Interviewer: The most distinctive residue of this site is a glutamate set between histidines in a helix, the signature of a zinc-dependent peptidase. What is the protein around it?

Designer: An ImmA/IrrE family metallo-endopeptidase from a Clostridiales bacterium, possibly one domain of it. The binder is a 78-residue minibinder.

Target sequence: MIDNERILALCELSNDLLFGKIPEDKISYYIDSSLAAGRAAAKEYAGMDIKELYHSNNIQIEYQKEHKGSFGVMLRGQAVMGKDETKVELYSSSIESLANNSYIYGSAPISYDLALNIHLAHEFFHFLEYKSINFVSDQLDTVVIMKIFALQRRAHIKRCSEIAAHGFAKELLQLQYLPNLYDYAYLINTGKMTDTDLTDMMSRMESILG

Starting binder: MTYRRLTFVAEDPNIVGVEVVVDDDDDDDDDVKKRIKKYLKKAIKIARKIAKKSKKKRPGALEFPFDGSIRIRIILFR

Computed backbone of the complex, before any changes:
């Protein structure tokens, strides 16, 4: 159940504003297409170090030592894709906190370096999307959000690009789990979510997939 | 043109994720950061009020278009 990447991808899809507009028989289409796109993109870089990929693509990595949390959130990082500069800023304290709280299902926590590389791989996929002006969400079918007489308003499912980024990171780094699992692990281990909350959510998603 | 993507670690039990996307090519970096801080404060306050409602009757995600260049998305635990 929890090591099923399709269930975790559906968890991510369920975070889309338009999740309720997705026909039930199209859910597998969105998750499988998004995961496949991320995996295919990662295979171009198989065996390569993600920090080397940043260097060869002129993406600067800037490490910030401290960032004080505000308003009940703590900045993990920032990607900037500008005319003169492309960079990813990282807050080491946030990455370290994620790594220290990544244990789940009896496993040891992942290392700081692995947590860092997961974040870098995720943002690298979005860099590829931005550079090519080819977002996964824009390449997949739209859903009807409103009908106006004989006309239909349609929209793309934006979380599909996030699912693809998770799939990219998983394939590039040869991870056991789709890496959004570690965000749920963090919430559980910091007392913001219960094990039962995660299990119940995953059971609902498994039921949707049938 | 400058594209920014900020990701956050949530510290609220009802907020699973926070993302900020900025698509703006002409603003001073300090001005953008100040606007993000201002809008994020407002968005989190609203999200916390909505999160107090029944999980069955609240949305799973909220999007806040404070101005044309800054979008804030807050993902609520369902």
């Amino acid at each position: 159940m929890i090591d099923n990447e399709r269930i975790l991808a559906l968890c991510e899809l369920s975070n889309d504003l338009l999740f309720g507009k997705i026909p039930e028989d199209k859910i597998s289409y969105y998750i499988d297409s998004s995961l496949a796109a991320g995996r295919a993109a990662a295979k171009e870089y198989a065996g390569m170090d993600i920090k080397e990929l940043y260097h060869s693509n002129n993406i600067q990595i800037e490490y910030q030592k401290e960032h004080k949390g505000s308003f009940g959130v703590m900045l993990r990082g920032q990607a900037v894709m500008g005319k003169d500069e492309t960079k990813v800023e990282l807050y080491s304290s946030s990455i370290e906190s994620l790594a220290n709280n990544s244990y789940i299902y009896g496993s040891a926590p992942i290392s700081y370096d692995l947590a860092l590389n997961i974040h870098l791989a995720h943002e690298f996929f979005h860099f590829l999307e931005y550079k090519s002006i080819n977002f996964v969400s824009d390449q997949l079918d739209t859903v009807v959000i409103m009908k106006i007489f004989a006309l239909q308003r349609r929209a793309h499912i934006k979380r599909c690009s996030e699912i693809a980024a998770h799939g990219f990171a998983k394939e590039l780094l040869q991870l056991q789990y789709l890496p959004n699992l570690y965000d749920y692990a963090y919430l559980i281990n910091t007392g913001k979510m219960t094990d039962t909350d995660l299990t119940d959510m995953m059971s609902r998603m498994e039921s949707i997939l049938g | 043109m400058t594209y920014r993507r900020l990701t956050f670690v949530a510290e609220d039990p009802n907020i699973v994720g926070v993302e900020v996307v900025v698509d703006d090519d002409d603003d001073d970096d300090d001005d953008v950061k100040k606007r993000i801080k201002k809008y994020l404060k407002k968005a989190i306050k609203i999200a916390r009020k909505i999160a107090k409602k029944s999980k069955k009757k609240r949305p799973g995600a909220l999007e806040f278009p404070f101005d044309g260049s800054i979008r804030i998305r807050i993902i609520l635990f369902r």

Interviewer: Where does the binder sit relative to that glutamate?

Designer: The glutamate is the target's Glu123. In the starting model, the binder's Arg5 forms salt bridges with it and with the target's Glu162. Arg5 belongs to the binder's first strand, which pairs backbone to backbone with the target strand running from Val73 to Met81. The binder's helix lies over the target's Phe71, and its later strands reach the target's Asn15 and Arg159. The structures are computed, and every effect discussed here rests on a structure prediction model's interface score, not on a measurement.

Interviewer: Take the mutant with phenylalanine 8 to tyrosine and isoleucine 44 to glutamate. Does the pair improve, impair or maintain binding?

Designer: It likely impairs binding, with a large predicted drop, so the starting design remains the running best. In that design, Phe8 on the first strand packs against the target's Val73, Met74 and Leu75, and Ile44 on the helix packs against the target's Phe71. With both replacements, the model no longer places the binder reliably. My inference is that a hydroxyl and a negative charge suit these nonpolar surfaces poorly, but the pair can't say which matters more.

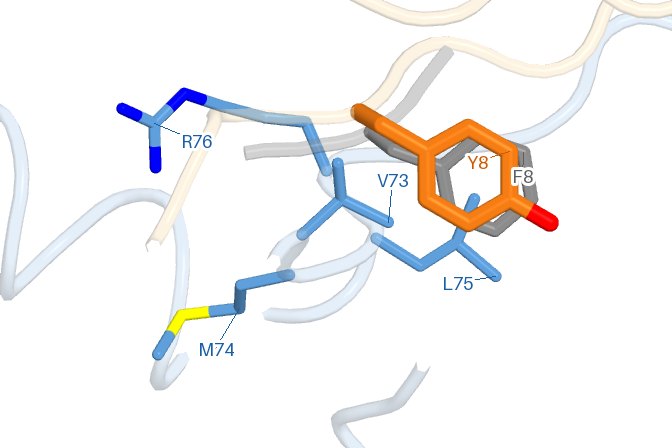
Close-up of phenylalanine 8 to tyrosine, with the old side chain in gray, the new one in orange and the target's Val73, Met74, Leu75 and Arg76 in blue. These views use one predicted model apiece and draw its polar contacts as dashes; the text counts only contacts that most of the models share.

Interviewer: Next, leucine 62 to glutamate with arginine 73 to methionine. Stronger binder, weaker binder, or no change?

Designer: No change is predicted, and the running best stays. Leu62, on the third strand, only grazes the target's Leu17, while Arg73, on the fourth, sits near the target's Arg159, a like charge. Neither new side chain holds a steady contact. Elsewhere the binder's Tyr3 gains packing on the target's Phe135, while its Arg4 loses a hydrogen bond to the target's Gln78. Perhaps little is lost because neither original residue contributes much.

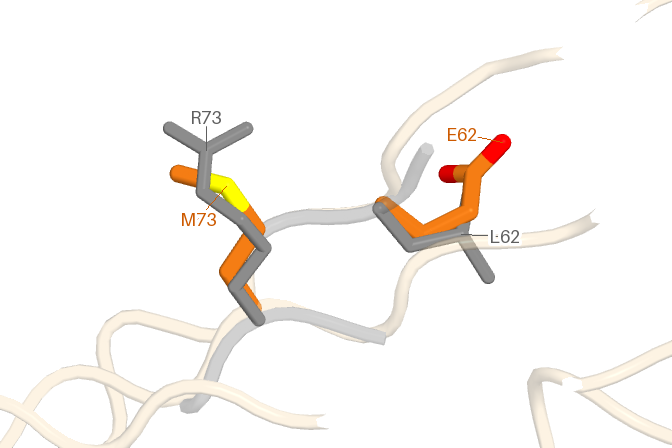
Close-up of arginine 73 to methionine and leucine 62 to glutamate, the old binder laid onto the new pose, with no target residue close enough to be drawn.

Interviewer: Now alanine 10 to serine with proline 59 to lysine. Does this mutant sacrifice binding strength?

Designer: No, predicted strength improves, plainly, and this mutant becomes the running best. Pro59, at the third strand, has no steady contact with the target. Lys59 hydrogen-bonds to the target's Ser14, Asn15 and Tyr184 and to the backbone of its Cys11, and packs on its Met201. Residue 10, at the end of the first strand, makes only marginal contacts before and after. The likely reason is that lysine brings a long, polar-tipped side chain to a largely polar patch, though the serine is never tested apart from it.

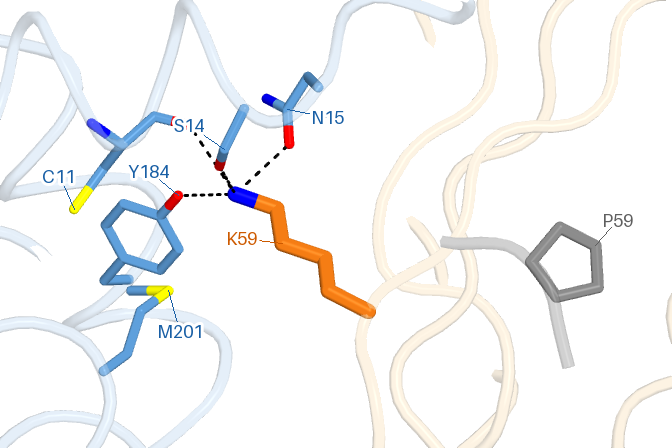
Close-up of proline 59 to lysine, the old binder laid onto the new pose, with the target's Cys11, Ser14, Asn15, Tyr184 and Met201.

Interviewer: Isoleucine 44 to valine is a small change on the helix. What does it do to binding?

Designer: It likely impairs it, by a plain margin, and the running best is unchanged. There, Ile44 packs on the target's Phe71 and Val73. Val44 keeps Phe71 but loses Val73. Valine is the smaller side chain, so lost nonpolar contact is a reasonable inference.

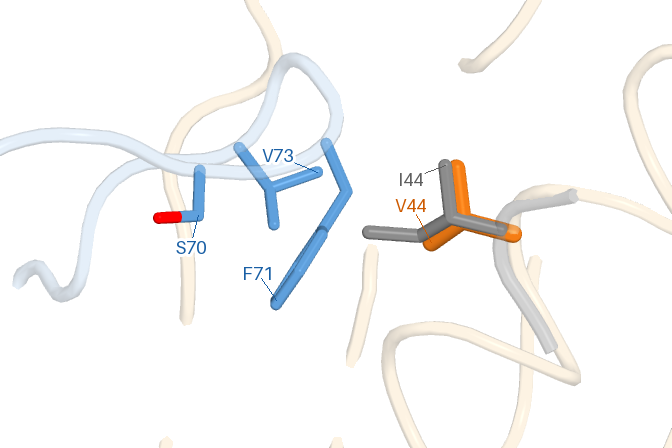
Close-up of isoleucine 44 to valine, with the target's Ser70, Phe71 and Val73.

Interviewer: Phenylalanine 8 to lysine, alone this time. Which bin: stronger, weaker, or no change?

Designer: Weaker binder, by a large predicted margin, so the replacement isn't kept. Phe8 still packs on the target's Val73, Met74 and Leu75 in the running best; with Lys8 the model loses a reliable placement of the binder. A positive charge is probably costly against that nonpolar surface. Here position 8 is changed by itself, so the drop belongs to this replacement.

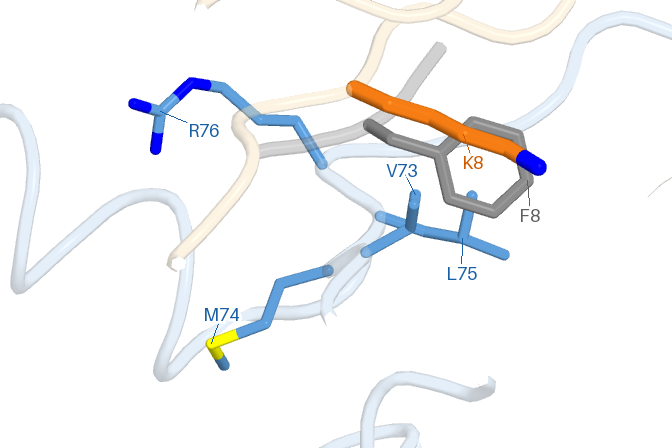
Close-up of phenylalanine 8 to lysine, with the target's Val73, Met74, Leu75 and Arg76.

Interviewer: Serine 10 to aspartate. Is binding strength sacrificed?

Designer: Yes, strength is sacrificed in the prediction, and heavily; the running best keeps Ser10. That serine only skims the target's Gly72, Val73, Tyr186 and Lys192. Aspartate's negative charge might be expected to suit Lys192, yet the binder loses its dependable pose. The contacts don't explain why.

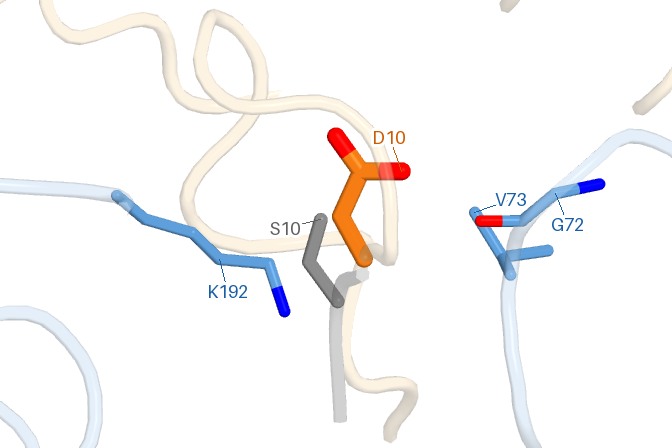
Close-up of serine 10 to aspartate, with the target's Gly72, Val73 and Lys192.

Interviewer: Arginine 4 to tyrosine, on the first strand. Better, worse, or the same?

Designer: It likely impairs binding, with a large predicted loss, and the running best stands. Arg4 hydrogen-bonds to the target's Gln78 and packs on its Val80. Tyr4 keeps the packing but not the hydrogen bond. Farther off, the binder's Lys59 also loses its hydrogen bonds to the target's Tyr184 and to the backbone of Cys11. Losing polar contacts fits the direction, though not clearly the size, of the drop.

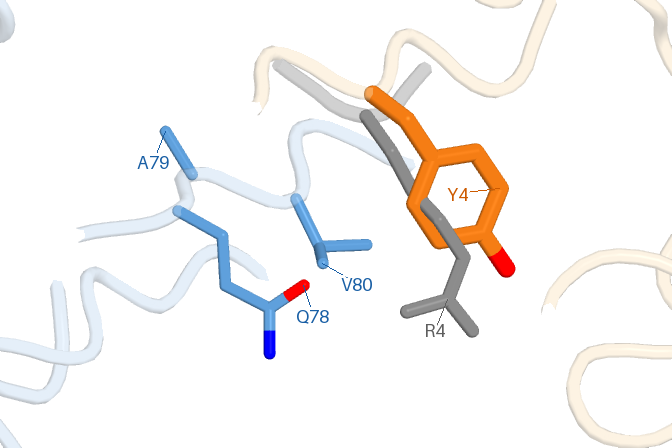
Close-up of arginine 4 to tyrosine, with the target's Gln78, Ala79 and Val80.

Interviewer: Isoleucine 75 to tyrosine, on the fourth strand. Where do you sort it?

Designer: Weaker binder, by a plain predicted margin, so Ile75 stays in the running best. Ile75 packs on the target's Asn15. Tyr75 keeps that contact and adds packing and a hydrogen bond to the target's Arg159. On contacts alone it looks richer, so they don't account for the result. It is a useful warning that added contacts needn't mean a better prediction.

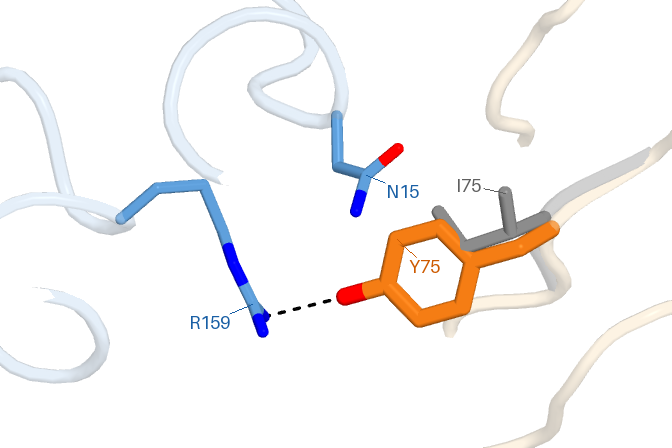
Close-up of isoleucine 75 to tyrosine, with the target's Asn15 and Arg159.

Interviewer: Phenylalanine 8 to methionine. Does that give up strength?

Designer: No, predicted strength is preserved, without a gain, so the running best still carries Phe8. Met8 packs on the target's Met74 and Leu75 but loses Val73. Nearby, the binder's Val9 gains Met74 and gives up the target's Arg76 and Tyr186. Methionine is nonpolar, which probably explains why it is tolerated where lysine isn't.

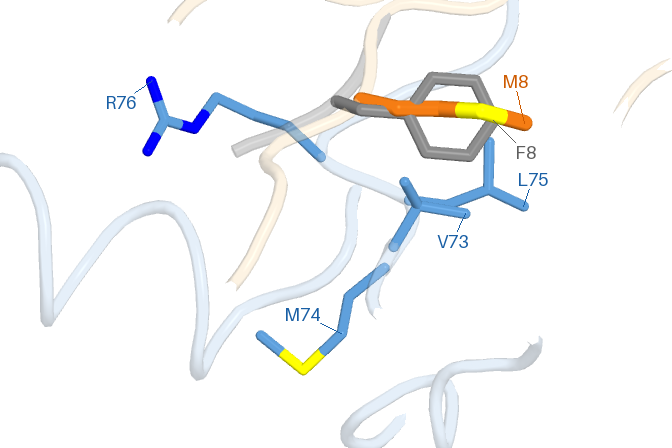
Close-up of phenylalanine 8 to methionine, with the target's Val73, Met74, Leu75 and Arg76.

Interviewer: Back to position 4, with arginine 4 to glycine. What is the estimate?

Designer: It likely impairs binding, plainly, and Arg4 remains in the running best. Gly4 has no side chain to reach the target's Gln78, and it only brushes Ala79 and Val80. Losing the arginine's polar contact fits both failures to match the running best here. Yet tyrosine, which keeps the Val80 packing, is predicted to fare worse than glycine, and the contacts don't say why.

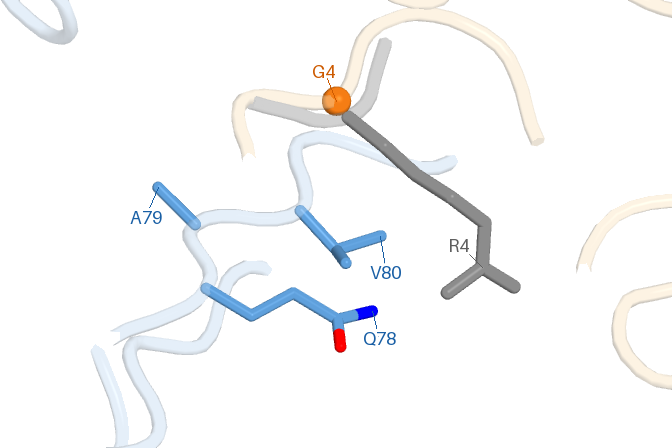
Close-up of arginine 4 to glycine, with the target's Gln78, Ala79 and Val80.

Interviewer: Arginine 73 to lysine keeps the charge. Stronger, weaker, or no change?

Designer: No change, by the model's estimate, and the running best stays put. Arg73 sits near the target's like-charged Arg159 without a favorable contact, and Lys73 finds no steady contact either. Swapping one positive side chain for another probably offers this spot nothing new.

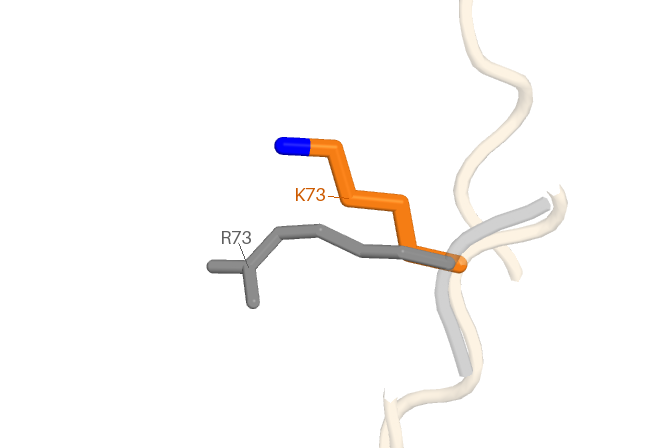
Close-up of arginine 73 to lysine, the old binder laid onto the new pose, with no target residue close enough to be drawn.

Interviewer: And arginine 73 to histidine? Any sacrifice in strength?

Designer: No, strength improves by a plain margin in the prediction, and this mutant is the new running best. His73 hydrogen-bonds to the backbone of the target's Asn15 and packs on Asn15 and Arg159. The binder's Ala61 loses its packing on the target's Leu17. The new polar contact is a plausible source of the gain, since methionine and lysine find no steady partner here.

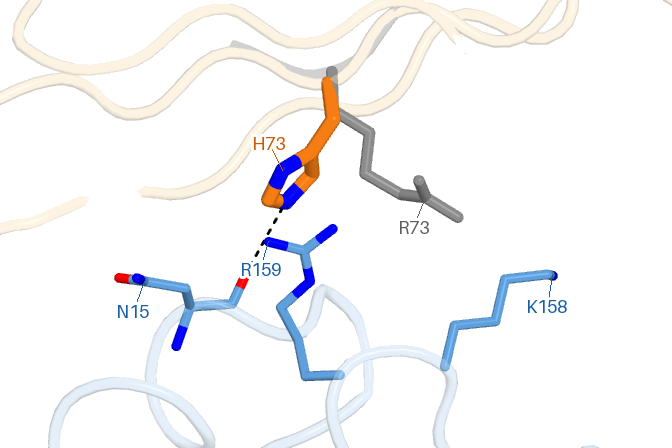
Close-up of arginine 73 to histidine, with the target's Asn15, Lys158 and Arg159.

Interviewer: Glutamate 11 to tryptophan, together with histidine 73 to tyrosine. Improve, impair, or maintain?

Designer: The pair likely impairs binding, by a large predicted margin, so the running best keeps Glu11 and His73. In the loop after the first strand, Trp11 retains the backbone pairing with the target's Gly72 and packs more widely, on Gly72, Val73, Met74 and Lys192. Tyr73, however, loses the contacts His73 makes with the target's Asn15 and Arg159. That loss may contribute, but the replacements come together, so the blame can't be divided.

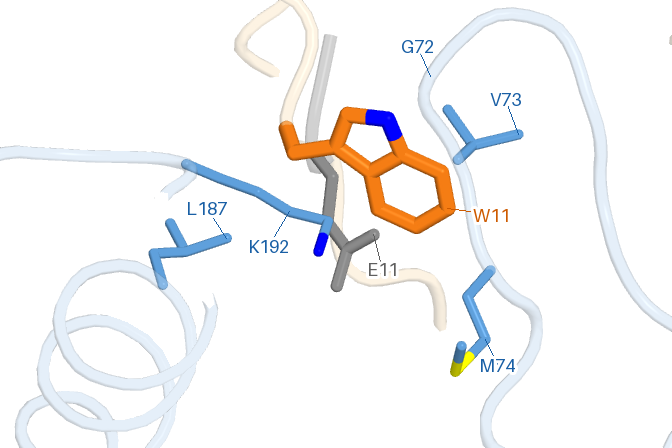
Close-up of glutamate 11 to tryptophan, the old binder laid onto the new pose, with the target's Gly72, Val73, Met74, Leu187 and Lys192.

Interviewer: Phenylalanine 8 to methionine again, now beside His73. Which bin?

Designer: Stronger binder, by a plain predicted margin, and it becomes the running best. Met8 packs on the same target residues as Phe8: Val73, Met74 and Leu75. Elsewhere, the backbones of the binder's Asp12 and Ile15 gain hydrogen bonds to the target's Lys192, while Asp12 loses its backbone pairing with Gly72. The contacts at position 8 don't explain the gain. The same replacement is neutral beside Arg73, so its benefit may depend on the background, or the difference may be modest noise.

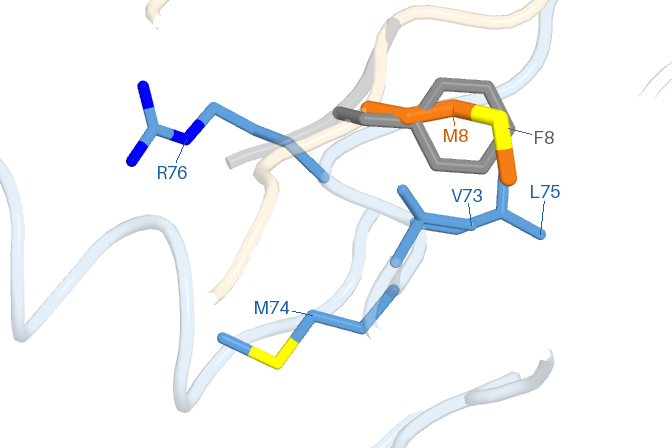
Close-up of phenylalanine 8 to methionine, with the target's Val73, Met74, Leu75 and Arg76.

Interviewer: Threonine 2 to lysine with valine 16 to isoleucine. Does this mutant lose strength?

Designer: No, strength is preserved in the prediction, but not raised, so the running best stays. Residue 2 only skims the target's Met81, Gly82 and Tyr130 either way. Residue 16, on the second strand, packs on the target's Leu187 and Lys192 either way. Unchanged contacts fit an unchanged result.

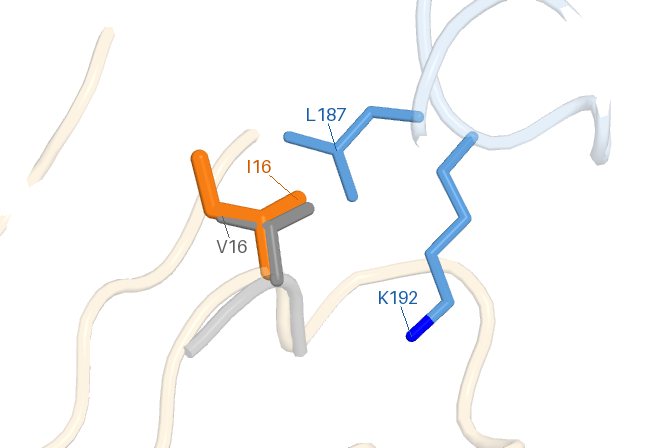
Close-up of valine 16 to isoleucine, with the target's Leu187 and Lys192.

Interviewer: Which design is the overall best, then?

Designer: The one carrying Met8, Ser10, Lys59 and His73, predicted to be far better than the start.

Final binder: MTYRRLTMVSEDPNIVGVEVVVDDDDDDDDDVKKRIKKYLKKAIKIARKIAKKSKKKRKGALEFPFDGSIRIHIILFR

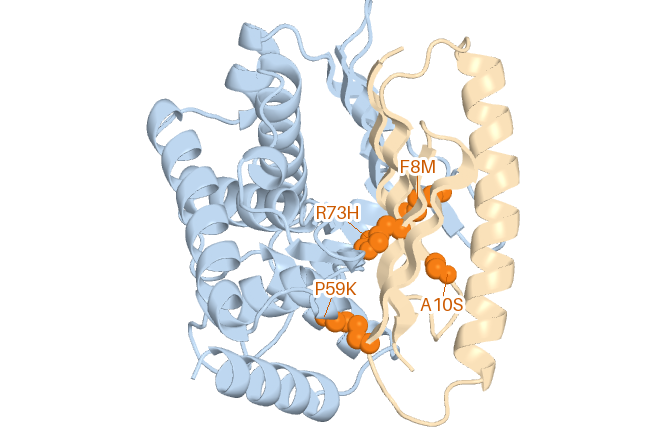
The whole final complex, with the target in pale blue, the binder in pale orange and the side chains that differ from the start as orange spheres.

Interviewer: What does this target want from a binder?

Designer: The predictions favor a first strand that pairs with the target's Val73 to Met81 strand. Within it, position 8 wants a nonpolar side chain: methionine or phenylalanine, not lysine, with tyrosine doubtful because it is tested only alongside another replacement. Position 4 favors arginine over tyrosine or glycine. Arg5 faces Glu123 and Glu162 with matching charge, but it is never varied, so its value is inferred from contacts alone.

On the helix, position 44 favors isoleucine over the smaller valine, near Phe71 and Val73. Position 59 appears to want lysine, for the polar patch around Ser14, Asn15 and Tyr184, though serine 10 arrives with it. Position 73 favors histidine, which reaches Asn15; arginine, lysine and methionine seem merely tolerated, and tyrosine is unresolved. Position 75 favors isoleucine over tyrosine.

The things to avoid, as far as the predictions go, are a positive charge at position 8, aspartate at position 10, and the assumption that a bigger side chain with more contacts must raise predicted binding.